# Antibody Fv design against a THAP-type domain protein

The target is a THAP-type domain-containing protein from Aromia moschata, possibly just one domain of it. Its site combines short helices with loops and mixes hydrophobic, polar and charged side chains. All structures and binding effects here are computed, not measured in a laboratory.

Target sequence: MNHYCCVPRCSSWIKRDPQLTFHIFPEQGKHQVSPINKFGQKERIDKRKAWILKLRIGKPISKFMRVCSLYFAEEDYFYRSRDSKKRKILKNTAVPSNS

Starting Fv: VH: QVQLVQSGAEVKKPGSSVKVSCKASGGTSSSFYIGWVRQAPGQGLEWVGSVLISKGIINYARKFQGRVTITADKSSNIAYMELTSLRFEDTAVYYCARFRLVPPLLESSGSDEGSTVWGQGTTVTVSS VL: QSALTQPPSASGSPGQSVTISCTGTYNDVRHNNYVSWYQQHAGKVPKLMIFEDSKRPSGVPDRFSGSKSGNTASLTVSGLQAEDEADYYCSSDGKKLLSVVFGGGTKLTVL

This is the structural model for those sequences.
Amino acid sequence: MNHYCCVPRCSSWIKRDPQLTFHIFPEQGKHQVSPINKFGQKERIDKRKAWILKLRIGKPISKFMRVCSLYFAEEDYFYRSRDSKKRKILKNTAVPSNS
Amino acid sequence: QVQLVQSGAEVKKPGSSVKVSCKASGGTSSSFYIGWVRQAPGQGLEWVGSVLISKGIINYARKFQGRVTITADKSSNIAYMELTSLRFEDTAVYYCARFRLVPPLLESSGSDEGSTVWGQGTTVTVSS
Amino acid sequence: QSALTQPPSASGSPGQSVTISCTGTYNDVRHNNYVSWYQQHAGKVPKLMIFEDSKRPSGVPDRFSGSKSGNTASLTVSGLQAEDEADYYCSSDGKKLLSVVFGGGTKLTVL
């Protein structure tokens, strides 16, 4: 299965970059987030819209589009053990960032 | 601005190990990673391995797989490279350098953040 | 690991232009293989001269120019000066994340 990062000019994909994780976009209207904007102020916004704005996506989001873990801080993840395997899970509050 | 400072020269016997450090100071961006590059006397540049400190991602050149271990301390922004089972042909200057990450990250354009920076090099001599 | 091929040597007289080639193989259909060029004087650390195929860092004279066509990158040094005598390396991203490939180097001699 081939997952590609949809961020403009990003060439990450699951076969080349097995250490990366690939995340689908949040559902529109389900969650609100308050990311810090570039002026240092919190801005309450729909989570899906926040991802689109931060990543500068100019086309409609499809169900196949993914964003790779390069665009999330380590603090955006928590770890859960499953069958003796530690898995990295993206927090509900995560918004892509400059890293 | 950004500066990479490496640990001092080492003289080692065959079969032993060496651990070289590389401290990055003067600013850190997750748009760059630390690569280890060596240069044997009279030879070209050879990539050994890399670490993206901010994400904890590490990769090694196939030639060194099994003999090299790269680690990093995120809080101090220091990367380490350890090479084991040293051979005479491992005699080289070992550089750390700050390379631009393949996918351009958000807001990574501009000034000195576009420039690769090299450490001063650490001479490792393997002799009996 | 991909190979980048450079001529082992190049030469020119002061005031002339010299072009050094760097030829590689691209194996990733979605990969943008930006090429960098480094200058290394004897006994010194490498210095970045060109990044992202054709961009110059601050402080690098505009007589150093880079280009790429197909799988071949070129470094052109115009108005050649004695201090340009050095080894020149091209590099690009490798197949794996965070991997780097270097060319074998070109010794530039100023006649």

Numbering is sequential along each chain. Binder residues are marked HC (heavy chain) or LC (light chain), and unmarked residues are the target's. Each step modifies the incumbent, the best design so far.

Step 1. The swaps are HC S29D, HC K55L and LC R30M. HC S29 has no stable contact, HC K55 lies against L70 and hydrogen-bonds to the F72 backbone, and LC R30 rests on Y4. The variant likely ranks far below the incumbent as a binder. No reliable pose emerges. Leucine cannot make the lysine's hydrogen bond, which is one possible cause.

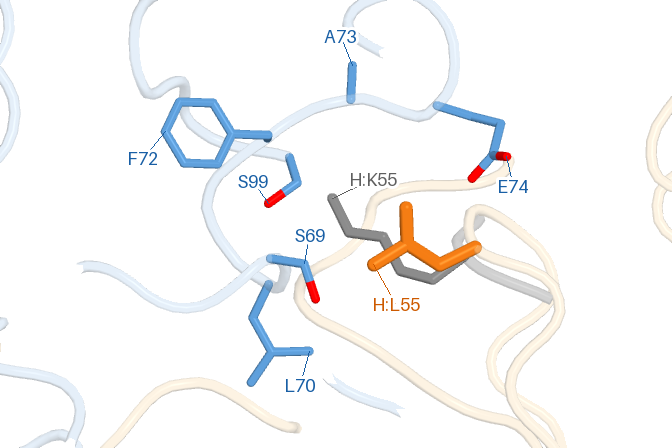
HC K55L overlaid on the earlier pose near L70, F72 and E74, with the old side chain gray, the new one orange and target residues blue. These views use one predicted model apiece and draw its polar contacts as dashes; some don't hold up in repeat predictions, and the text doesn't count them.

Step 2. HC S29L, HC P103D and HC L105V change a free serine and the CDR-H3 residues touching C10 and Y71, respectively. The set is a large predicted loss for binding, and its placement is uncertain. Charging one nonpolar contact and shortening another may undermine the loop.

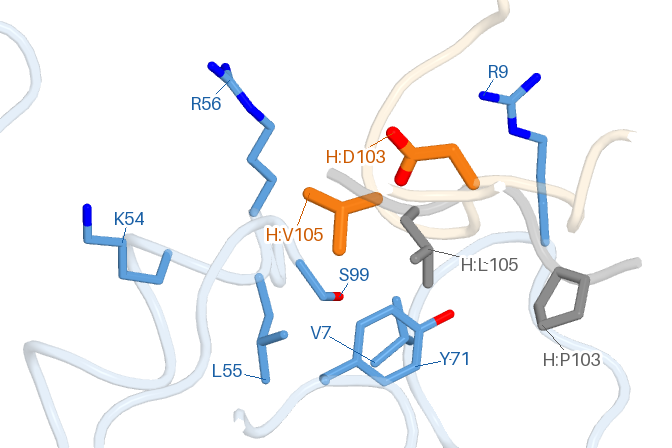
HC L105V and HC P103D overlaid on the earlier pose near V7, R9, L55 and Y71.

Step 3. HC N59Q lengthens a residue that grazes Q19, and LC L97G removes a side chain lying on D17 and L20. Predicted affinity falls sharply. The model finds no dependable pose. Losing the leucine's hydrophobic cover is a plausible reason, though neither swap is tested alone.

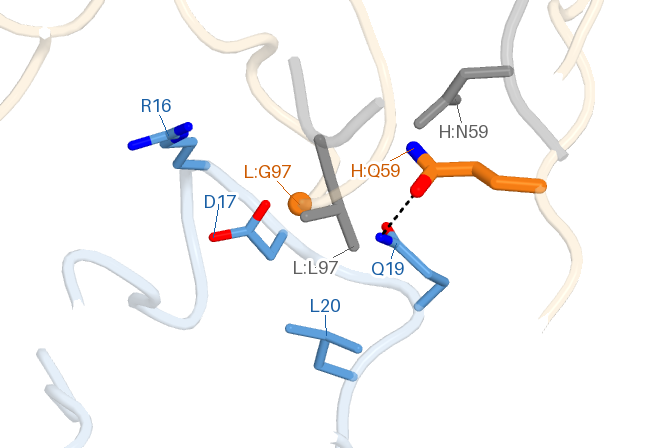
LC L97G and HC N59Q with R16, D17, Q19 and L20.

Step 4. HC P104W and LC D28M replace residues that only brush R9 and R16, respectively. According to the prediction, they make the binder worse at holding the target. The pose is too uncertain for contacts to explain why.

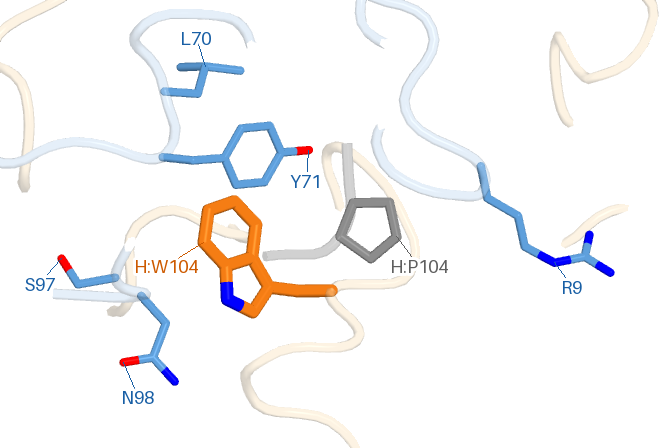
HC P104W with R9, Y71 and N98.

Step 5. HC P104W returns with LC H31L and LC Y34E. HC P104 and LC Y34 graze R9, and LC H31 grazes S11 and R16. Modelled recognition is about the same, so the incumbent stays. LC E34 and LC E52 form salt bridges with R9, and LC L31 leans on R16, while HC I58 loses its backbone bond to Q19. These changes may cancel out.

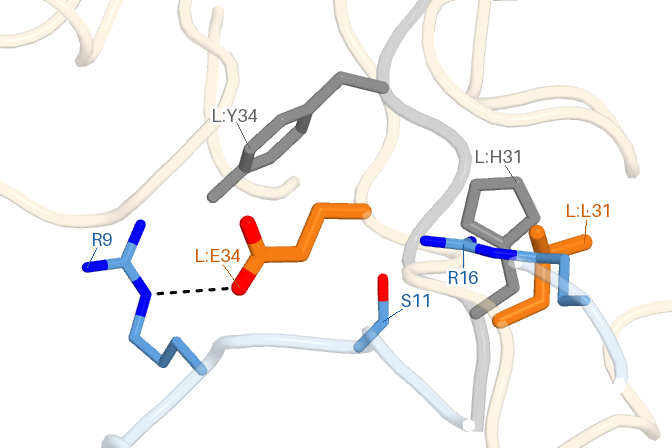
LC H31L and LC Y34E with R9, S11 and R16.

Step 6. HC S31D, HC K55L and LC H31K alter a free serine, the lysine at L70 and F72, and the histidine near S11 and R16. The trio is expected to weaken binding greatly. Again there is no trustworthy pose. Sharing HC K55L with step 1 casts suspicion on that swap without isolating it.

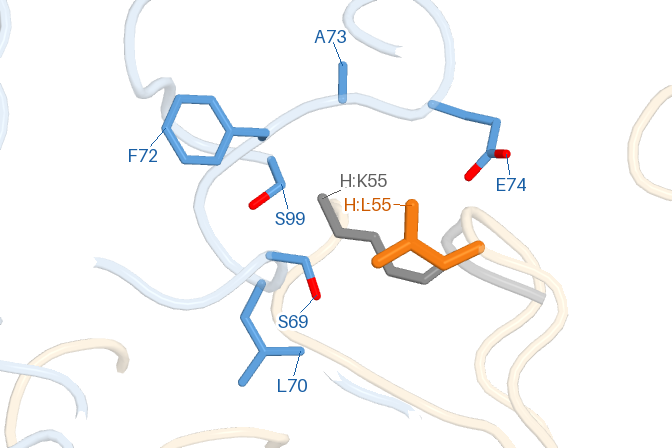
HC K55L overlaid on the earlier pose near L70, F72 and E74.

Step 7. HC L106P replaces a leucine that touches N98 and bonds to it through the backbone. The variant likely ranks above the incumbent, and it takes over. The proline packs against L55 and R56, HC V102 gains L70 and Y71, and HC K55 forms a salt bridge with E74. Proline's restricted backbone may shape CDR-H3 to suit these hydrophobic side chains.

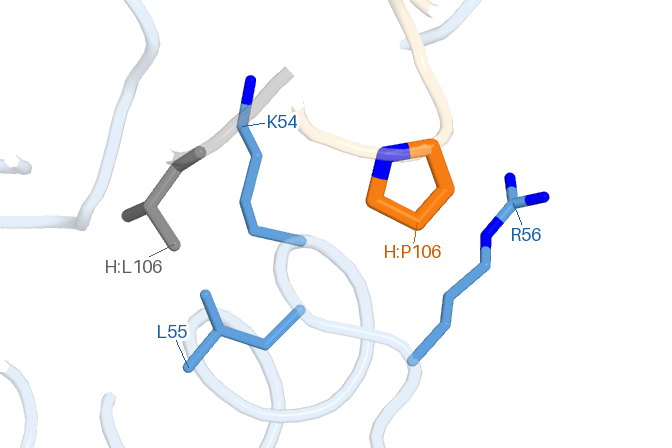
HC L106P with K54, L55 and R56, the old binder overlaid on the new pose.

Step 8. The swaps are HC I57L, at a contact with Q19, and LC H31Y, where the histidine now touches and hydrogen-bonds to S11. The pair is a predicted loss for binding. The leucine keeps Q19, but the tyrosine merely skims S11 and R16, and contacts with C10 and Y4 disappear. The larger ring may fit poorly here.

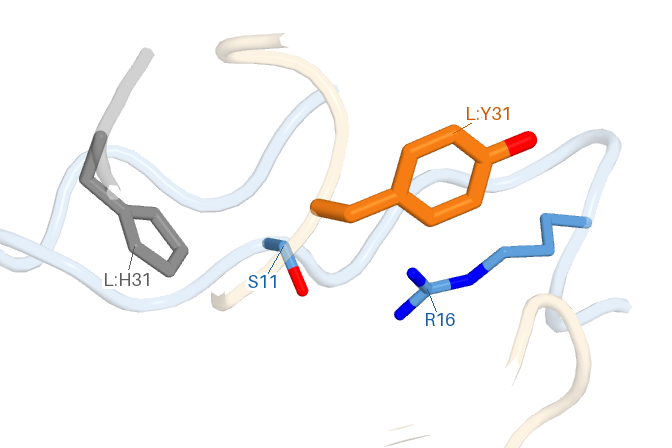
LC H31Y with S11 and R16, the old binder overlaid on the new pose.

Step 9. HC I57L, at Q19, is paired with HC L105W, whose leucine touches L55, Y71, S97 and N98. Computed affinity falls. Q19 stays in contact and the tryptophan adds K54 and P96, but the position's backbone bond to N98 goes, as does the bond from HC S108. In this pose, extra bulk may cost hydrogen bonds.

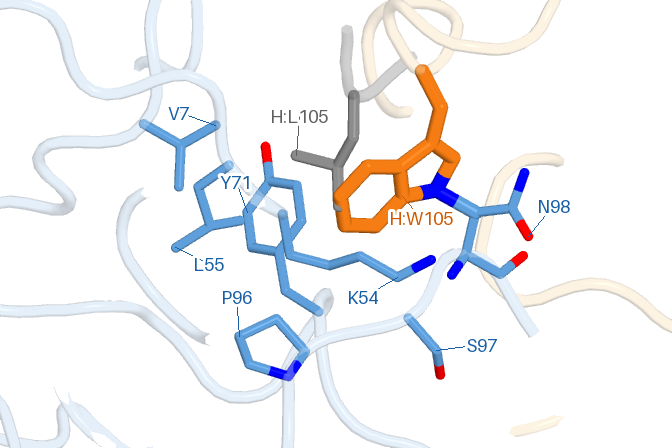
HC L105W with K54, L55, Y71 and N98.

Step 10. HC L101V shortens a leucine resting on L70, and HC L105W again replaces the one between L55, Y71 and N98. The model makes this binder worse at holding the target. The valine hardly reaches L70, and the same two bonds to N98 vanish, suggesting that the tryptophan disturbs them.

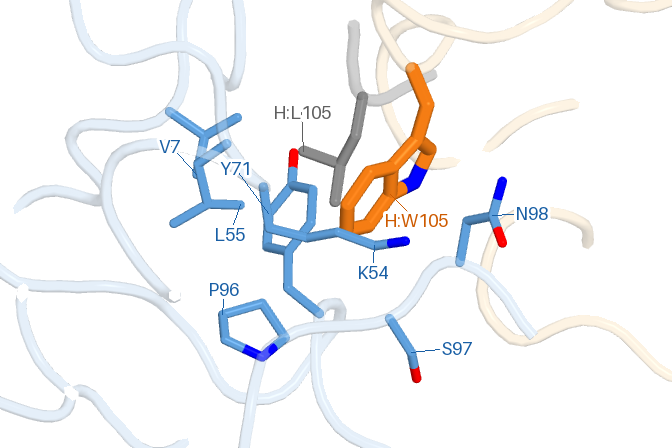
HC L105W with L55, Y71, P96 and N98.

Step 11. LC N32R replaces an asparagine with no lasting contact. Predicted recognition is essentially unchanged, and the swap is not kept. The arginine hydrogen-bonds to the C10 backbone, perhaps gaining too little to pay for immobilizing a long side chain.

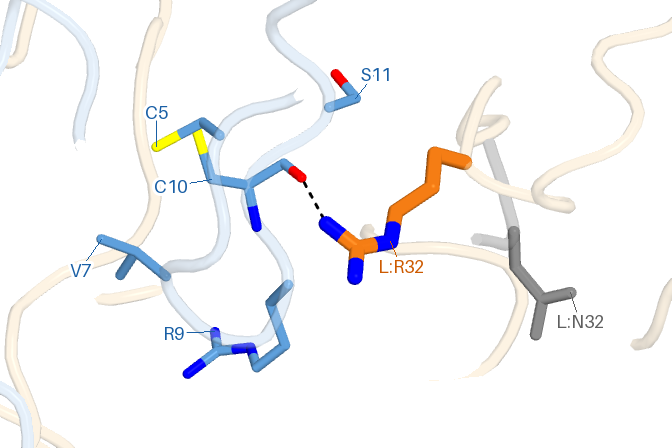
LC N32R with R9, C10 and S11.

Step 12. HC S31F, at a serine grazing N98 and S99, joins LC N32R, at the unengaged asparagine. Together they are expected to strengthen binding, and both carry forward. The phenylalanine packs on Y71 and N98, while the arginine only brushes S11. Since LC N32R alone was neutral, the new aromatic contact probably drives the gain.

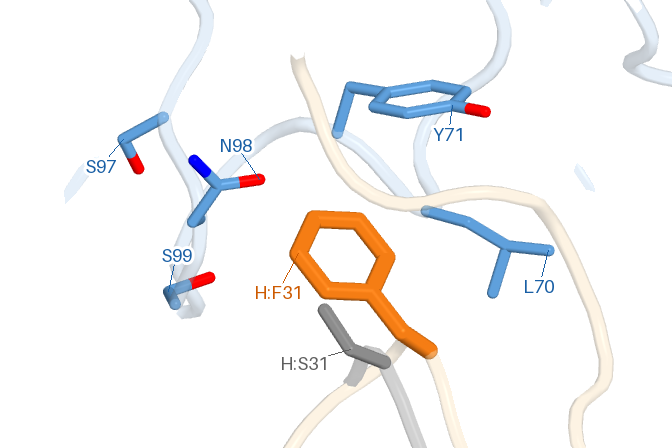
HC S31F with Y71, N98 and S99.

Step 13. HC S54T changes a residue at the fringe of E74, and LC R30L one resting on Y4. The variant likely ranks alongside the incumbent, which stays. The threonine remains peripheral and the leucine loses contact, but LC R32 reaches Y4, S11 and S12, possibly compensating.

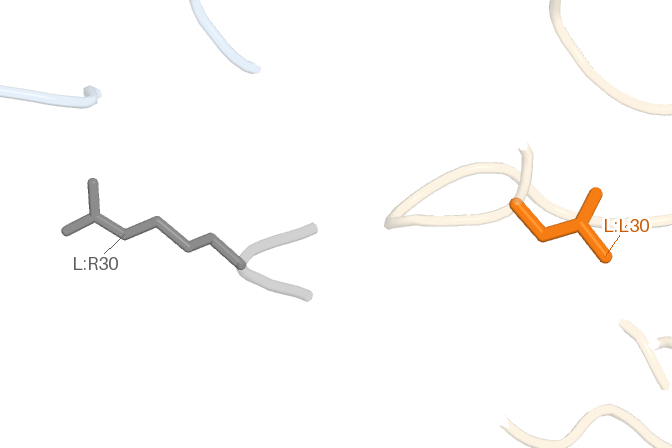
LC R30L, the old binder overlaid on the new pose, with no target residue close enough to draw.

Step 14. LC Y34L replaces a tyrosine that now lies against R9 and hydrogen-bonds to its backbone. The swap is a predicted loss for binding. Leucine, shorter and lacking a hydroxyl, makes neither contact, and apparently nothing in this pose makes up for them.

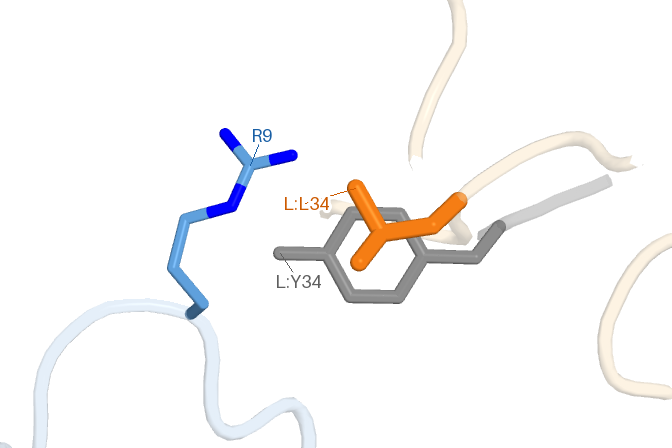
LC Y34L with R9.

Step 15. HC L101V, HC L105W and LC Y34L are combined. The old residues touch, in order, L70, the patch around L55, Y71 and N98, and R9. Predicted affinity rises, and all three enter the incumbent. The pose shifts: the valine holds L70, the tryptophan covers L55, R56 and N98, and the leucine grazes R9. HC R100 leaves the like-charged R9 and hydrogen-bonds to N98. These swaps featured in losses at steps 10 and 14, so the gain probably depends on the combination and its new pose.

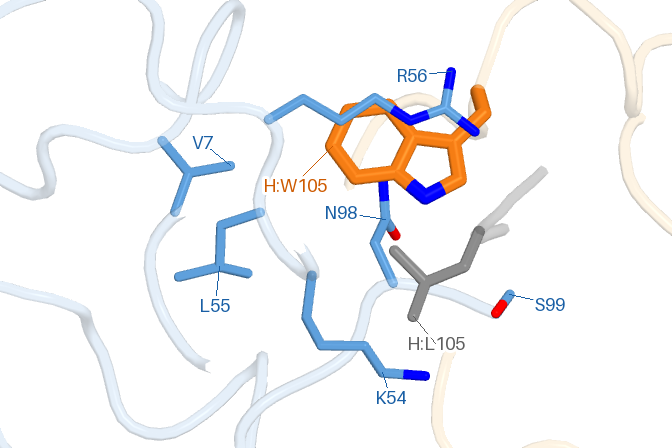
HC L105W with L55, R56 and N98, the old binder overlaid on the new pose.

Step 16. The swaps are HC R100F, LC H31K and LC R32N. The old residues hydrogen-bond to N98, R16 and the R9 backbone, respectively. The prediction makes the binder far worse at holding the target. Those bonds are lost, along with the salt bridge from HC K55 to E74. The new lysine also sits near R16, which probably repels it.

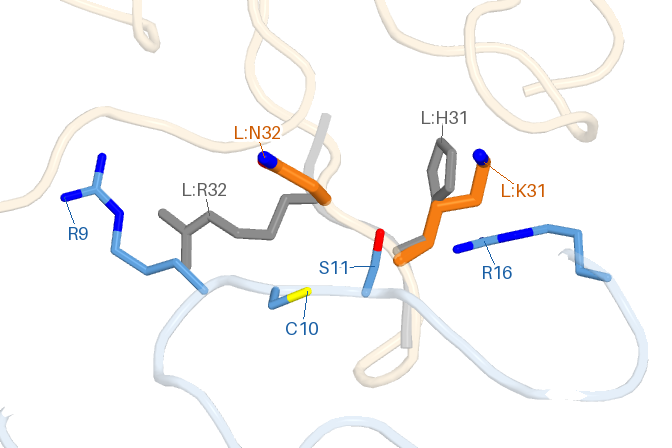
LC R32N and LC H31K with R9, S11 and R16.

Step 17. HC R100Y, HC E107Q and LC R30G replace the arginine bonded to N98, a glutamate paired with R56, and the arginine holding Y4 and the C5 backbone. Modelled recognition is much poorer. The pose moves, the tyrosine and glycine make no stable contact, and the glutamine touches R56 without a salt bridge. Several polar anchors go at once, and each may contribute.

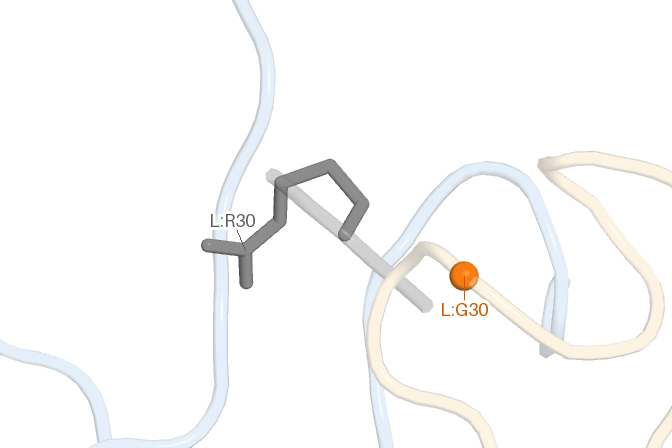
LC R30G, the old binder overlaid on the new pose, with no target residue close enough to draw.

Step 18. HC R100Y alone replaces the arginine bonded to the side chain and backbone of N98. It is expected to weaken binding greatly. The tyrosine finds no partner, HC P103 loses its bond to N98, and HC K55 its salt bridge to E74. The arginine appears to support the wider interface, so its loss could account for much of steps 16 and 17.

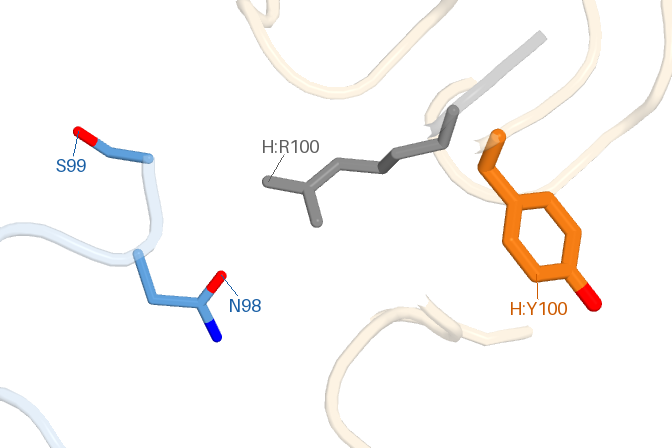
HC R100Y with N98 and S99.

The best design comes from step 15 and carries HC S31F, HC L101V, HC L105W, HC L106P, LC N32R and LC Y34L. It is predicted to bind far better than the starting design, with a confidently modelled interface.

Final Fv: VH: QVQLVQSGAEVKKPGSSVKVSCKASGGTSSFFYIGWVRQAPGQGLEWVGSVLISKGIINYARKFQGRVTITADKSSNIAYMELTSLRFEDTAVYYCARFRVVPPWPESSGSDEGSTVWGQGTTVTVSS VL: QSALTQPPSASGSPGQSVTISCTGTYNDVRHRNLVSWYQQHAGKVPKLMIFEDSKRPSGVPDRFSGSKSGNTASLTVSGLQAEDEADYYCSSDGKKLLSVVFGGGTKLTVL

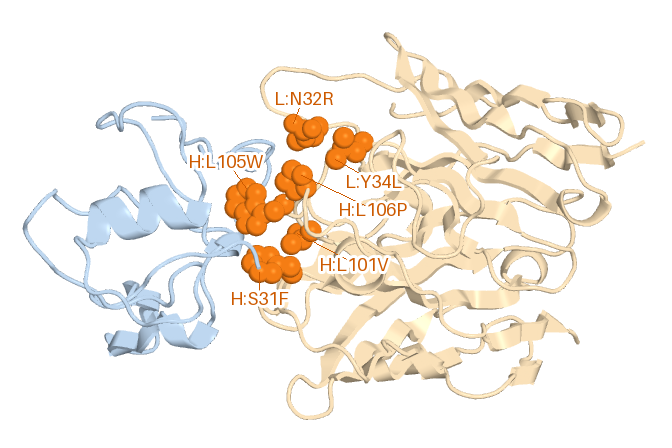
The final complex, with the target pale blue, the binder pale orange and side chains that differ from the start as orange spheres.

The predictions favor hydrophobic cover for the helical residues: HC F31, HC V101 and HC V102 over L70 and Y71, and HC W105 over L55 and the adjoining R56. They also favor proline at HC 106, probably for loop shape. Polar anchors surround this patch, with HC R100 bonding to N98, HC K55 to E74 and the F72 backbone, and HC E107 to R56. On the light chain, LC H31 bonds to R16, LC E52 and LC R32 engage R9, and LC L97 covers L20.

They disfavor aromatics at HC 100 and, less conclusively, leucine at HC 55, glycine at LC 97 and lysine at LC 31. HC W105 and LC L34 are favored only in combination, alongside HC V101, so neither should be transferred to another design on its own.